User: The target is a cytochrome c domain-containing protein from Oceanospirillales, possibly just one domain of it.

Target sequence: MLRKATVLLLAISLLQACSDQFDPWRQDSDTGRWYSKEQVELGAKVYQANCAVCHGSNAEATPEWIKPDANGLYPPPPLNGTAHAWHHPFPILKKTIEEGSAGRMPAWKGKLSEQEVESVIAWFQSLWPDRGYQLWQQRHKK

Starting minibinder: QLVRLTPDQREQMARLAKEVGVDRRLMQRFMRFLERNNEVEDDVFVAMHEAFDEYFRKRFDAI

The two are predicted to dock like this:
């Protein structure tokens, strides 16, 4: 009885301690943003190997991204902080990469680790002007 | 204050501003500082992004 109650309390505490909720207001001592320099470096490598073919080597996309194609599908959008990607809080950015989207974005879950996915986001957000990053934080404060 | 943009960011914002059809005065202020050094006034930068967000909200919500 007492041992079972003790184990339950420890399990609850461990689950709470391991249940990290993303905090966009976290400030890394080197970057001033949620991510570390190491995440940006890993993200650059992962992005160039996997994402640049569609989103551009500088995350600039193509000029035609604003309009859908003949099938009604949008081309890959820019990720460099000029449009679109900052509509989404971090969990949605991560989910979009992991699950993909119908038509154009492949699912990356099982192909990229969670660490690699988060690092890709760190890298393309590192391109965002500070003001764009601040607006993203303010929009997704909740 | 001024927001610094890369050449790619400048081009993408300028193209999107034209597609969205932002206010003429906003576009003129946006282009003025970009011609000089790829910078944008803070309030112009914010207004551009608000206009972009509104444009895409209507189109993506309108499935």
């Amino acid at each position: 009885m007492l041992r079972k109650a003790t184990v339950l309390l420890l399990a609850i505490s461990l689950l709470q301690a391991c249940s990290d909720q993303f905090d966009p207001w976290r400030q890394d001592s080197d970057t001033g943003r949620w991510y570390s320099k190491e995440q940006v470096e890993l993200g650059a490598k992962v992005y160039q190997a996997n994402c640049a073919v569609c989103h551009g080597s500088n995350a600039e996309a193509t000029p035609e991204w604003i309009k859908p194609d003949a099938n009604g599908l949008y081309p890959p959008p820019p990720l460099n902080g000029t449009a679109h990607a900052w509509h989404h809080p971090f969990p949605i950015l991560k989910k979009t990469i992991e699950e993909g989207s119908a038509g154009r974005m492949p699912a990356w879950k099982g192909k990229l680790s969670e660490q690699e996915v988060e690092s890709v986001i760190a890298w393309f957000q590192s391109l965002w002007p500070d003001r764009g990053y601040q607006l993203w934080q303010q929009r997704h404060k909740k | 204050q001024l927001v610094r943009l890369t050449p790619d960011q400048r081009e993408q914002m300028a193209r999107l501003a034209k597609e969205v059809g932002v206010d003429r005065r906003l576009m003129q202020r946006f282009m003025r500082f970009l011609e000089r050094n790829n910078e944008v006034e803070d309030d112009v930068f914010v207004a551009m992004h608000e206009a972009f967000d509104e444009y895409f909200r209507k189109r993506f919500d309108a499935i």

Model: All structures and binding outcomes here are computed, and none has experimental support.

User: The first step is D53N. Binder D53 hydrogen-bonds to target H87 and forms a salt bridge with target R139. Is the variant predicted to hold on more tightly?

Model: Seemingly not; its grip stays similar. N53 still touches R139 but loses the salt bridge and the H87 contact, so these appear dispensable here. The starting design remains the running best.

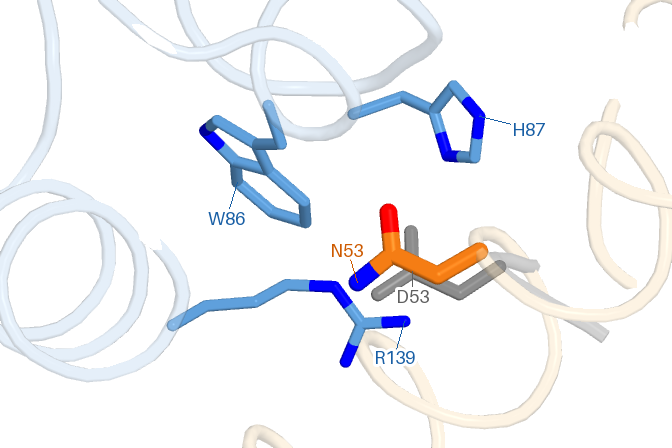
D53N beside target W86, H87 and R139, with the old side chain gray, the new one orange and target residues blue. The close-ups each come from a single predicted structure, whose polar contacts are dashed; the text goes by what most predictions agree on, which may be fewer bonds.

User: Next is V3I/F45L. Binder V3 rests against target P129 and R131, while F45, in helix 3, touches both of those plus W86, G132 and L135. What is the predicted effect on binding?

Model: Decline, and a large one. No reliable bound arrangement emerges, so both substitutions are dropped. Leucine may cover this patch less well than a ring does, but V3I could also be responsible.

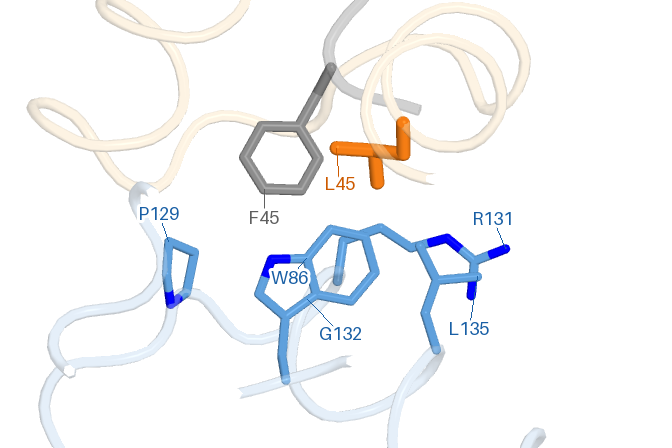
F45L with target W86, P129, R131, G132 and L135.

User: In helix 1, binder D8 lies against target E60, another acidic residue. What is the expected affinity change for D8Q?

Model: An increase. Q8 keeps the E60 contact without the negative charge, which probably relieves repulsion. Binder L5 also replaces V3 against target P129. This variant becomes the running best.

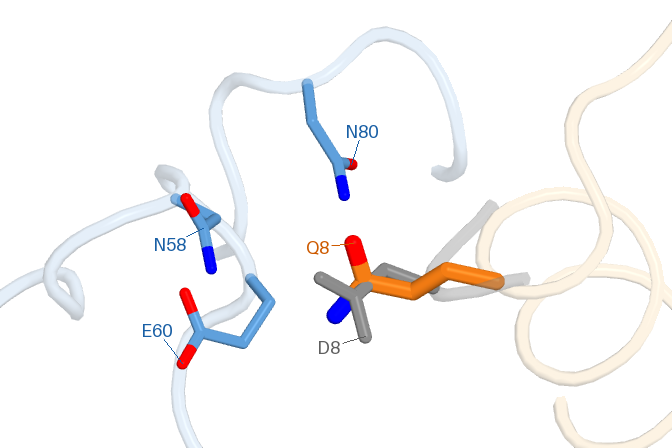
D8Q near target N58, E60 and N80.

User: Binder L16, also in helix 1, sits against target W65, I66 and A83. Does L16I tighten the modelled grip?

Model: Seemingly yes. I16 keeps those neighbors and adds target T82. Binder Q12 gains a hydrogen bond to T82 and contact with P78, and binder F60 reaches target P77. The branch near isoleucine's backbone may fit this largely nonpolar surface more snugly. L16I joins D8Q in the running best.

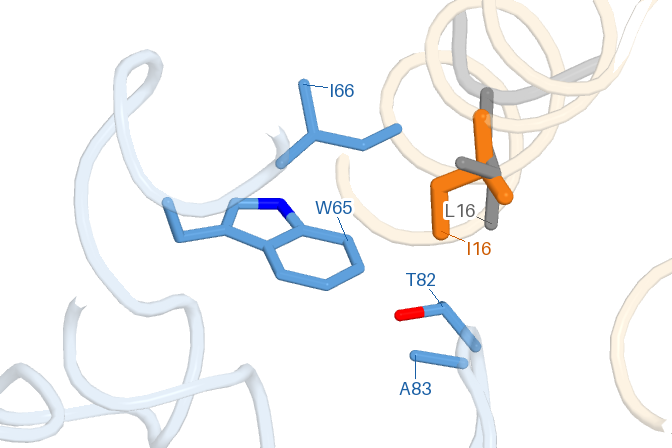
L16I among target W65, I66, T82 and A83.

User: Now F45Y/H49M. Binder F45 covers target W86, P129, R131, G132 and L135, and binder H49 leans on W86. What verdict describes the computed effect on binding?

Model: Improvement. Y45 keeps P129, R131 and G132, while M49 covers W86 and L135. Binder E50 and D53 also come against W86. Flexible, nonpolar methionine plausibly suits that hydrophobic patch, and tyrosine preserves the ring, though neither can be credited separately. Both enter the running best.

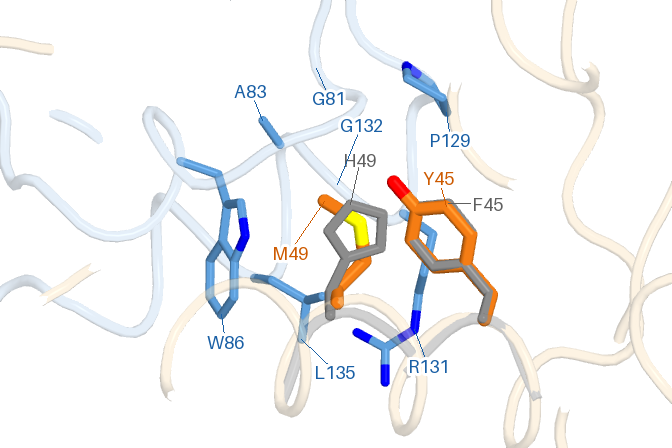
F45Y/H49M with target G81, A83, W86, P129, R131, G132 and L135.

User: Binder D61, in the tail after helix 3, has no lasting contact with the target. How is affinity expected to change with D61Q?

Model: Not to speak of. Q61 reaches target L73, while binder Q8 loses touch with target E60. The position seems peripheral, and the running best keeps D61.

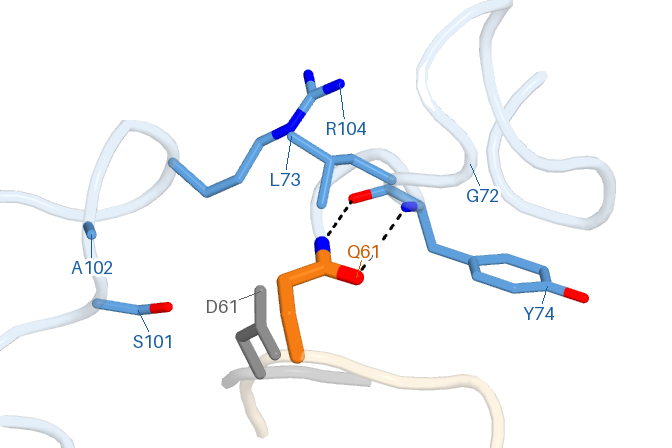
D61Q near target G72, L73, Y74, S101, A102 and R104.

User: R59N/D61Q pairs that substitution with one at binder R59, which lies against target Y74. Is a firmer hold predicted?

Model: Seemingly not; the grip loosens. Binder N59 hydrogen-bonds to Y74 through its own backbone, and Q61 makes no steady contact. Binder I16, V46 and E50 lose target A83, L135 and W86, respectively. Since D61Q alone changes little, R59N is the likelier cause, perhaps because asparagine is too short to lie along the tyrosine ring. Neither is kept.

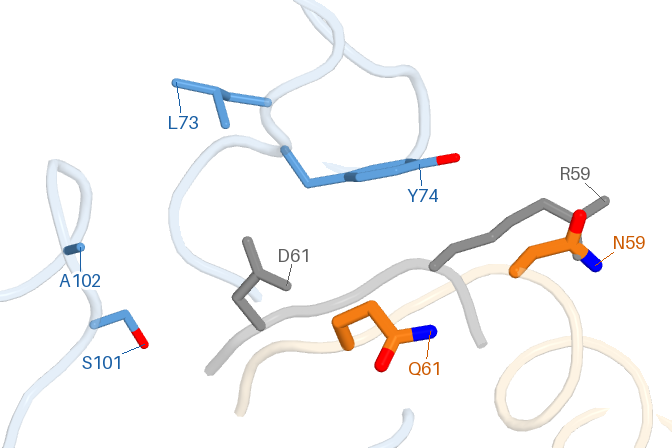
R59N/D61Q with target L73, Y74, S101 and A102.

User: Binder Q9, in helix 1, hydrogen-bonds to the backbone of target N80 and L127 and touches T82 and P129. Sum up the predicted effect of Q9L.

Model: Decline, a steep one. The binder has no convincing placement on the target. Leucine's side chain cannot make those hydrogen bonds, which probably anchor the helix. Q9 stays.

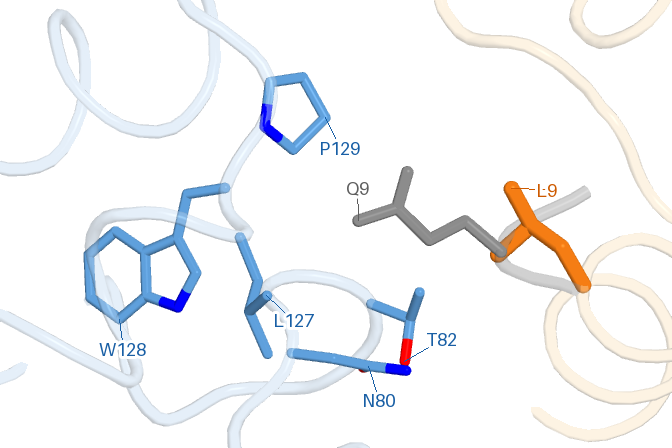
Q9L laid onto the earlier design's pose, with target N80, T82, L127, W128 and P129.

User: Binder Y45 rests on target P129, R131 and G132. What affinity change is expected from Y45W?

Model: A large decrease. W45 keeps R131 and G132 but trades P129 for L135, and binder E50 loses target W86. The bulkier ring may be unable to sit where phenylalanine and tyrosine do. The running best retains Y45.

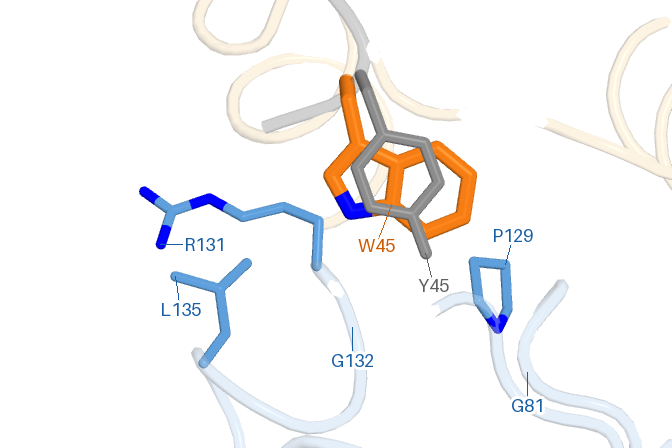
Y45W with target G81, P129, R131, G132 and L135.

User: Binder M13, in helix 1, touches only target T82. Does the M13I variant cling more tightly in the predictions?

Model: Seemingly not; its grip loosens greatly, and no dependable complex forms. That contact hardly explains so large an effect. Isoleucine may lack the reach or disturb the binder's own packing, even though it helps at position 16. M13 stays.

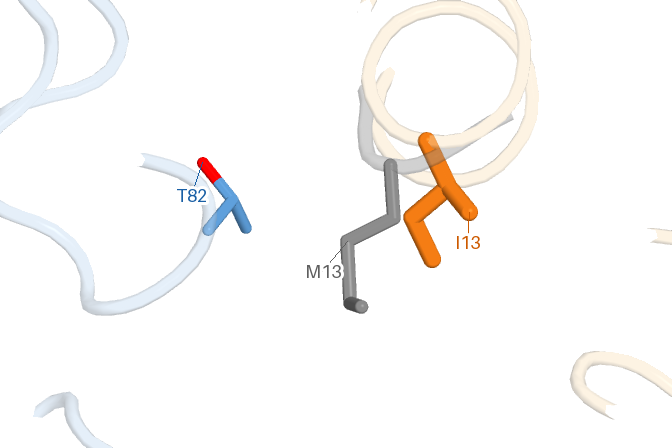
M13I laid onto the earlier design's pose, beside target T82.

User: The next step is Q9L/D61Q. Binder Q9 bonds to the backbone of target N80 and L127, while D61 has no regular partner. A verdict on the modelled binding consequence?

Model: Decline, again severe, with no trustworthy docked structure. This mirrors Q9L alone, suggesting that D61Q cannot make up for the missing hydrogen bonds. The pair is discarded.

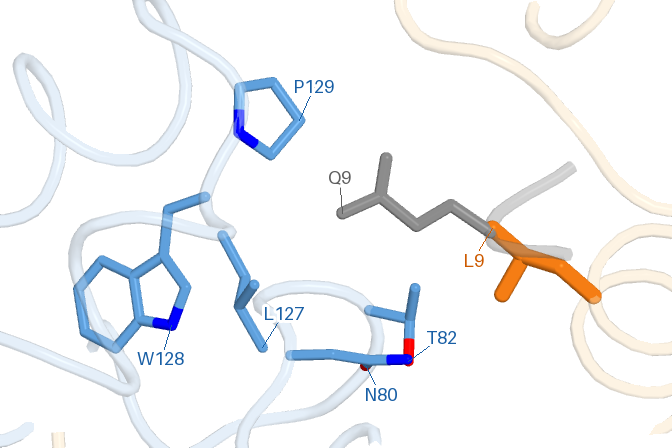
Q9L from the paired variant, laid onto the earlier design's pose, with target N80, T82, L127, W128 and P129.

User: Binder M49 lies against target W86 and L135. What should M49R do to the computed affinity?

Model: Lower it sharply. R49 leaves both residues and sits near target R139, another positive charge. The binder shifts: its L2 and V3 find target D130, W128 and P129, while its contacts from V3 to R131, I16 to I66 and E19 to K67 vanish. Lost hydrophobic packing and charge repulsion probably both contribute. M49 is retained.

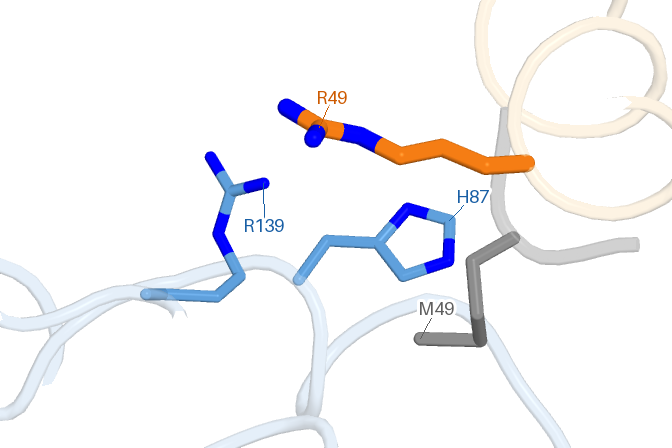
M49R with target H87 and R139, the old binder laid onto the new pose.

User: Binder R4, in the opening strand, only grazes target P129. Is R4H predicted to hold the target more firmly?

Model: Seemingly not; the hold is much weaker. H4 has no consistent target contact, binder Q12 loses its hydrogen bond to the backbone of target E60, and binder E50 loses target W86. Position 4's own contacts do not account for this. R4 stays.

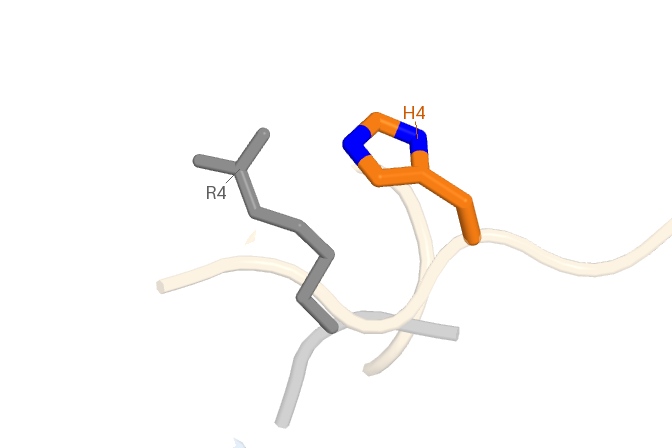
R4H with the old binder laid onto the new pose and no target residue close enough to draw.

User: Now R15K/F56Q. Binder R15 touches target P63 and hydrogen-bonds to its backbone, and binder F56 lies against target W65 and H84. How is binding predicted to respond?

Model: Decline. K15 loses P63, while Q56 still touches W65 and gains hydrogen bonds to the side chain and backbone of H84. Binder I16, V46 and E50 lose their contacts with target A83, L135 and W86. The new bonds apparently cannot offset the losses, but the two substitutions are not separated. Neither carries forward.

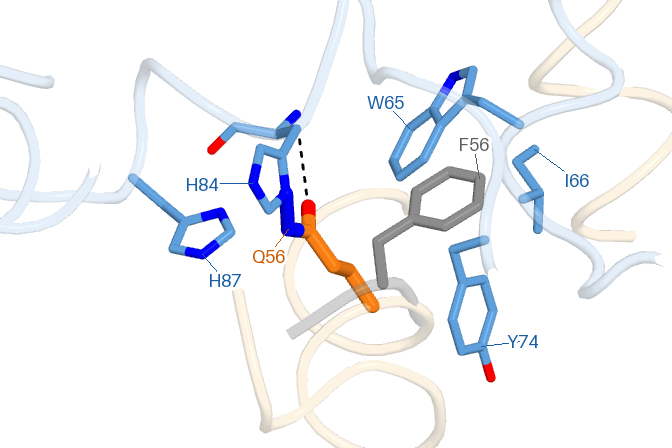
F56Q with target W65, I66, Y74, H84 and H87.

User: Binder R57, in helix 3, sits close to the similarly charged target R139. What is the expected affinity change for R57N?

Model: A large decrease, with no credible binding pose. Removing a like charge might be expected to help, so the contacts leave this unexplained. Asparagine's poor tendency to form helices is one possibility. R57 remains.

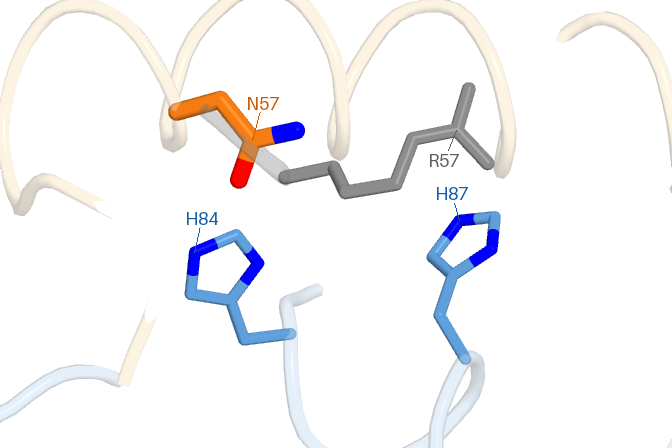
R57N near target H84 and H87.

User: Binder F60, in the tail, nestles among target W65, Y74, P77 and H84. Does F60Y strengthen the predicted grip?

Model: Seemingly not; it stays similar. Y60 gains a hydrogen bond to the backbone of target P75 but loses W65, while binder Q8 and I16 lose target E60 and I66. Gains and losses may cancel, and the running best keeps F60.

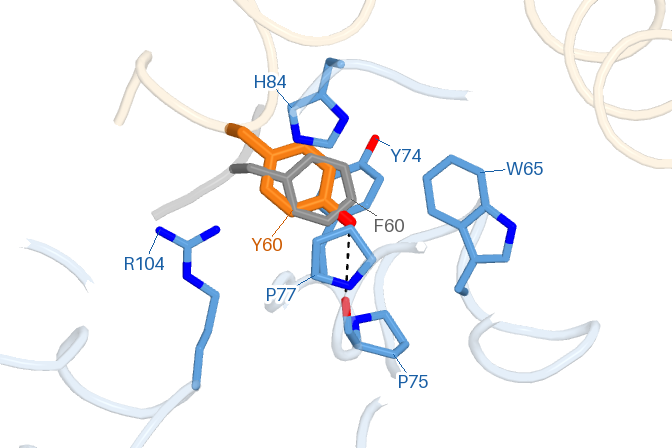
F60Y with target W65, Y74, P75, P77, H84 and R104.

User: Which design is best overall, and what does this target want from a binder?

Model: The best is D8Q/L16I/F45Y/H49M, predicted to bind far better than the start, with a confidently modelled interface.

Final sequence: QLVRLTPQQREQMARIAKEVGVDRRLMQRFMRFLERNNEVEDDVYVAMMEAFDEYFRKRFDAI

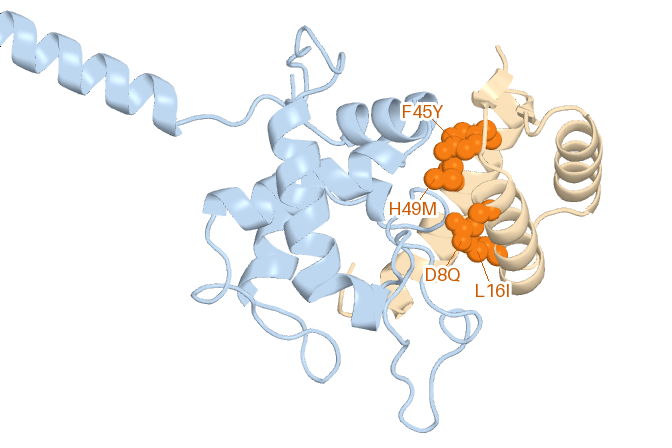
The final complex, with the target pale blue, the binder pale orange and side chains that differ from the start as orange spheres.

On binder helix 1, the predictions favor an uncharged Q8 beside target E60, Q9 bonding to the backbone of target N80 and L127, M13 against T82, and I16 on the surface around W65 and I66.

On helix 3, they favor Y45 over target P129, R131 and G132 together with nonpolar M49 on W86 and L135. Around target W65, Y74 and H84, they support keeping binder R59, phenylalanine or tyrosine at 60 and, less certainly, F56. Binder R15, against target P63, has the same tentative support. The acids at binder positions 53 and 61 appear replaceable.

The predictions argue against leucine at binder position 9, isoleucine at 13, tryptophan at 45 and arginine at 49. They also favor leaving binder R4 and R57 alone, although their target contacts do not reveal why.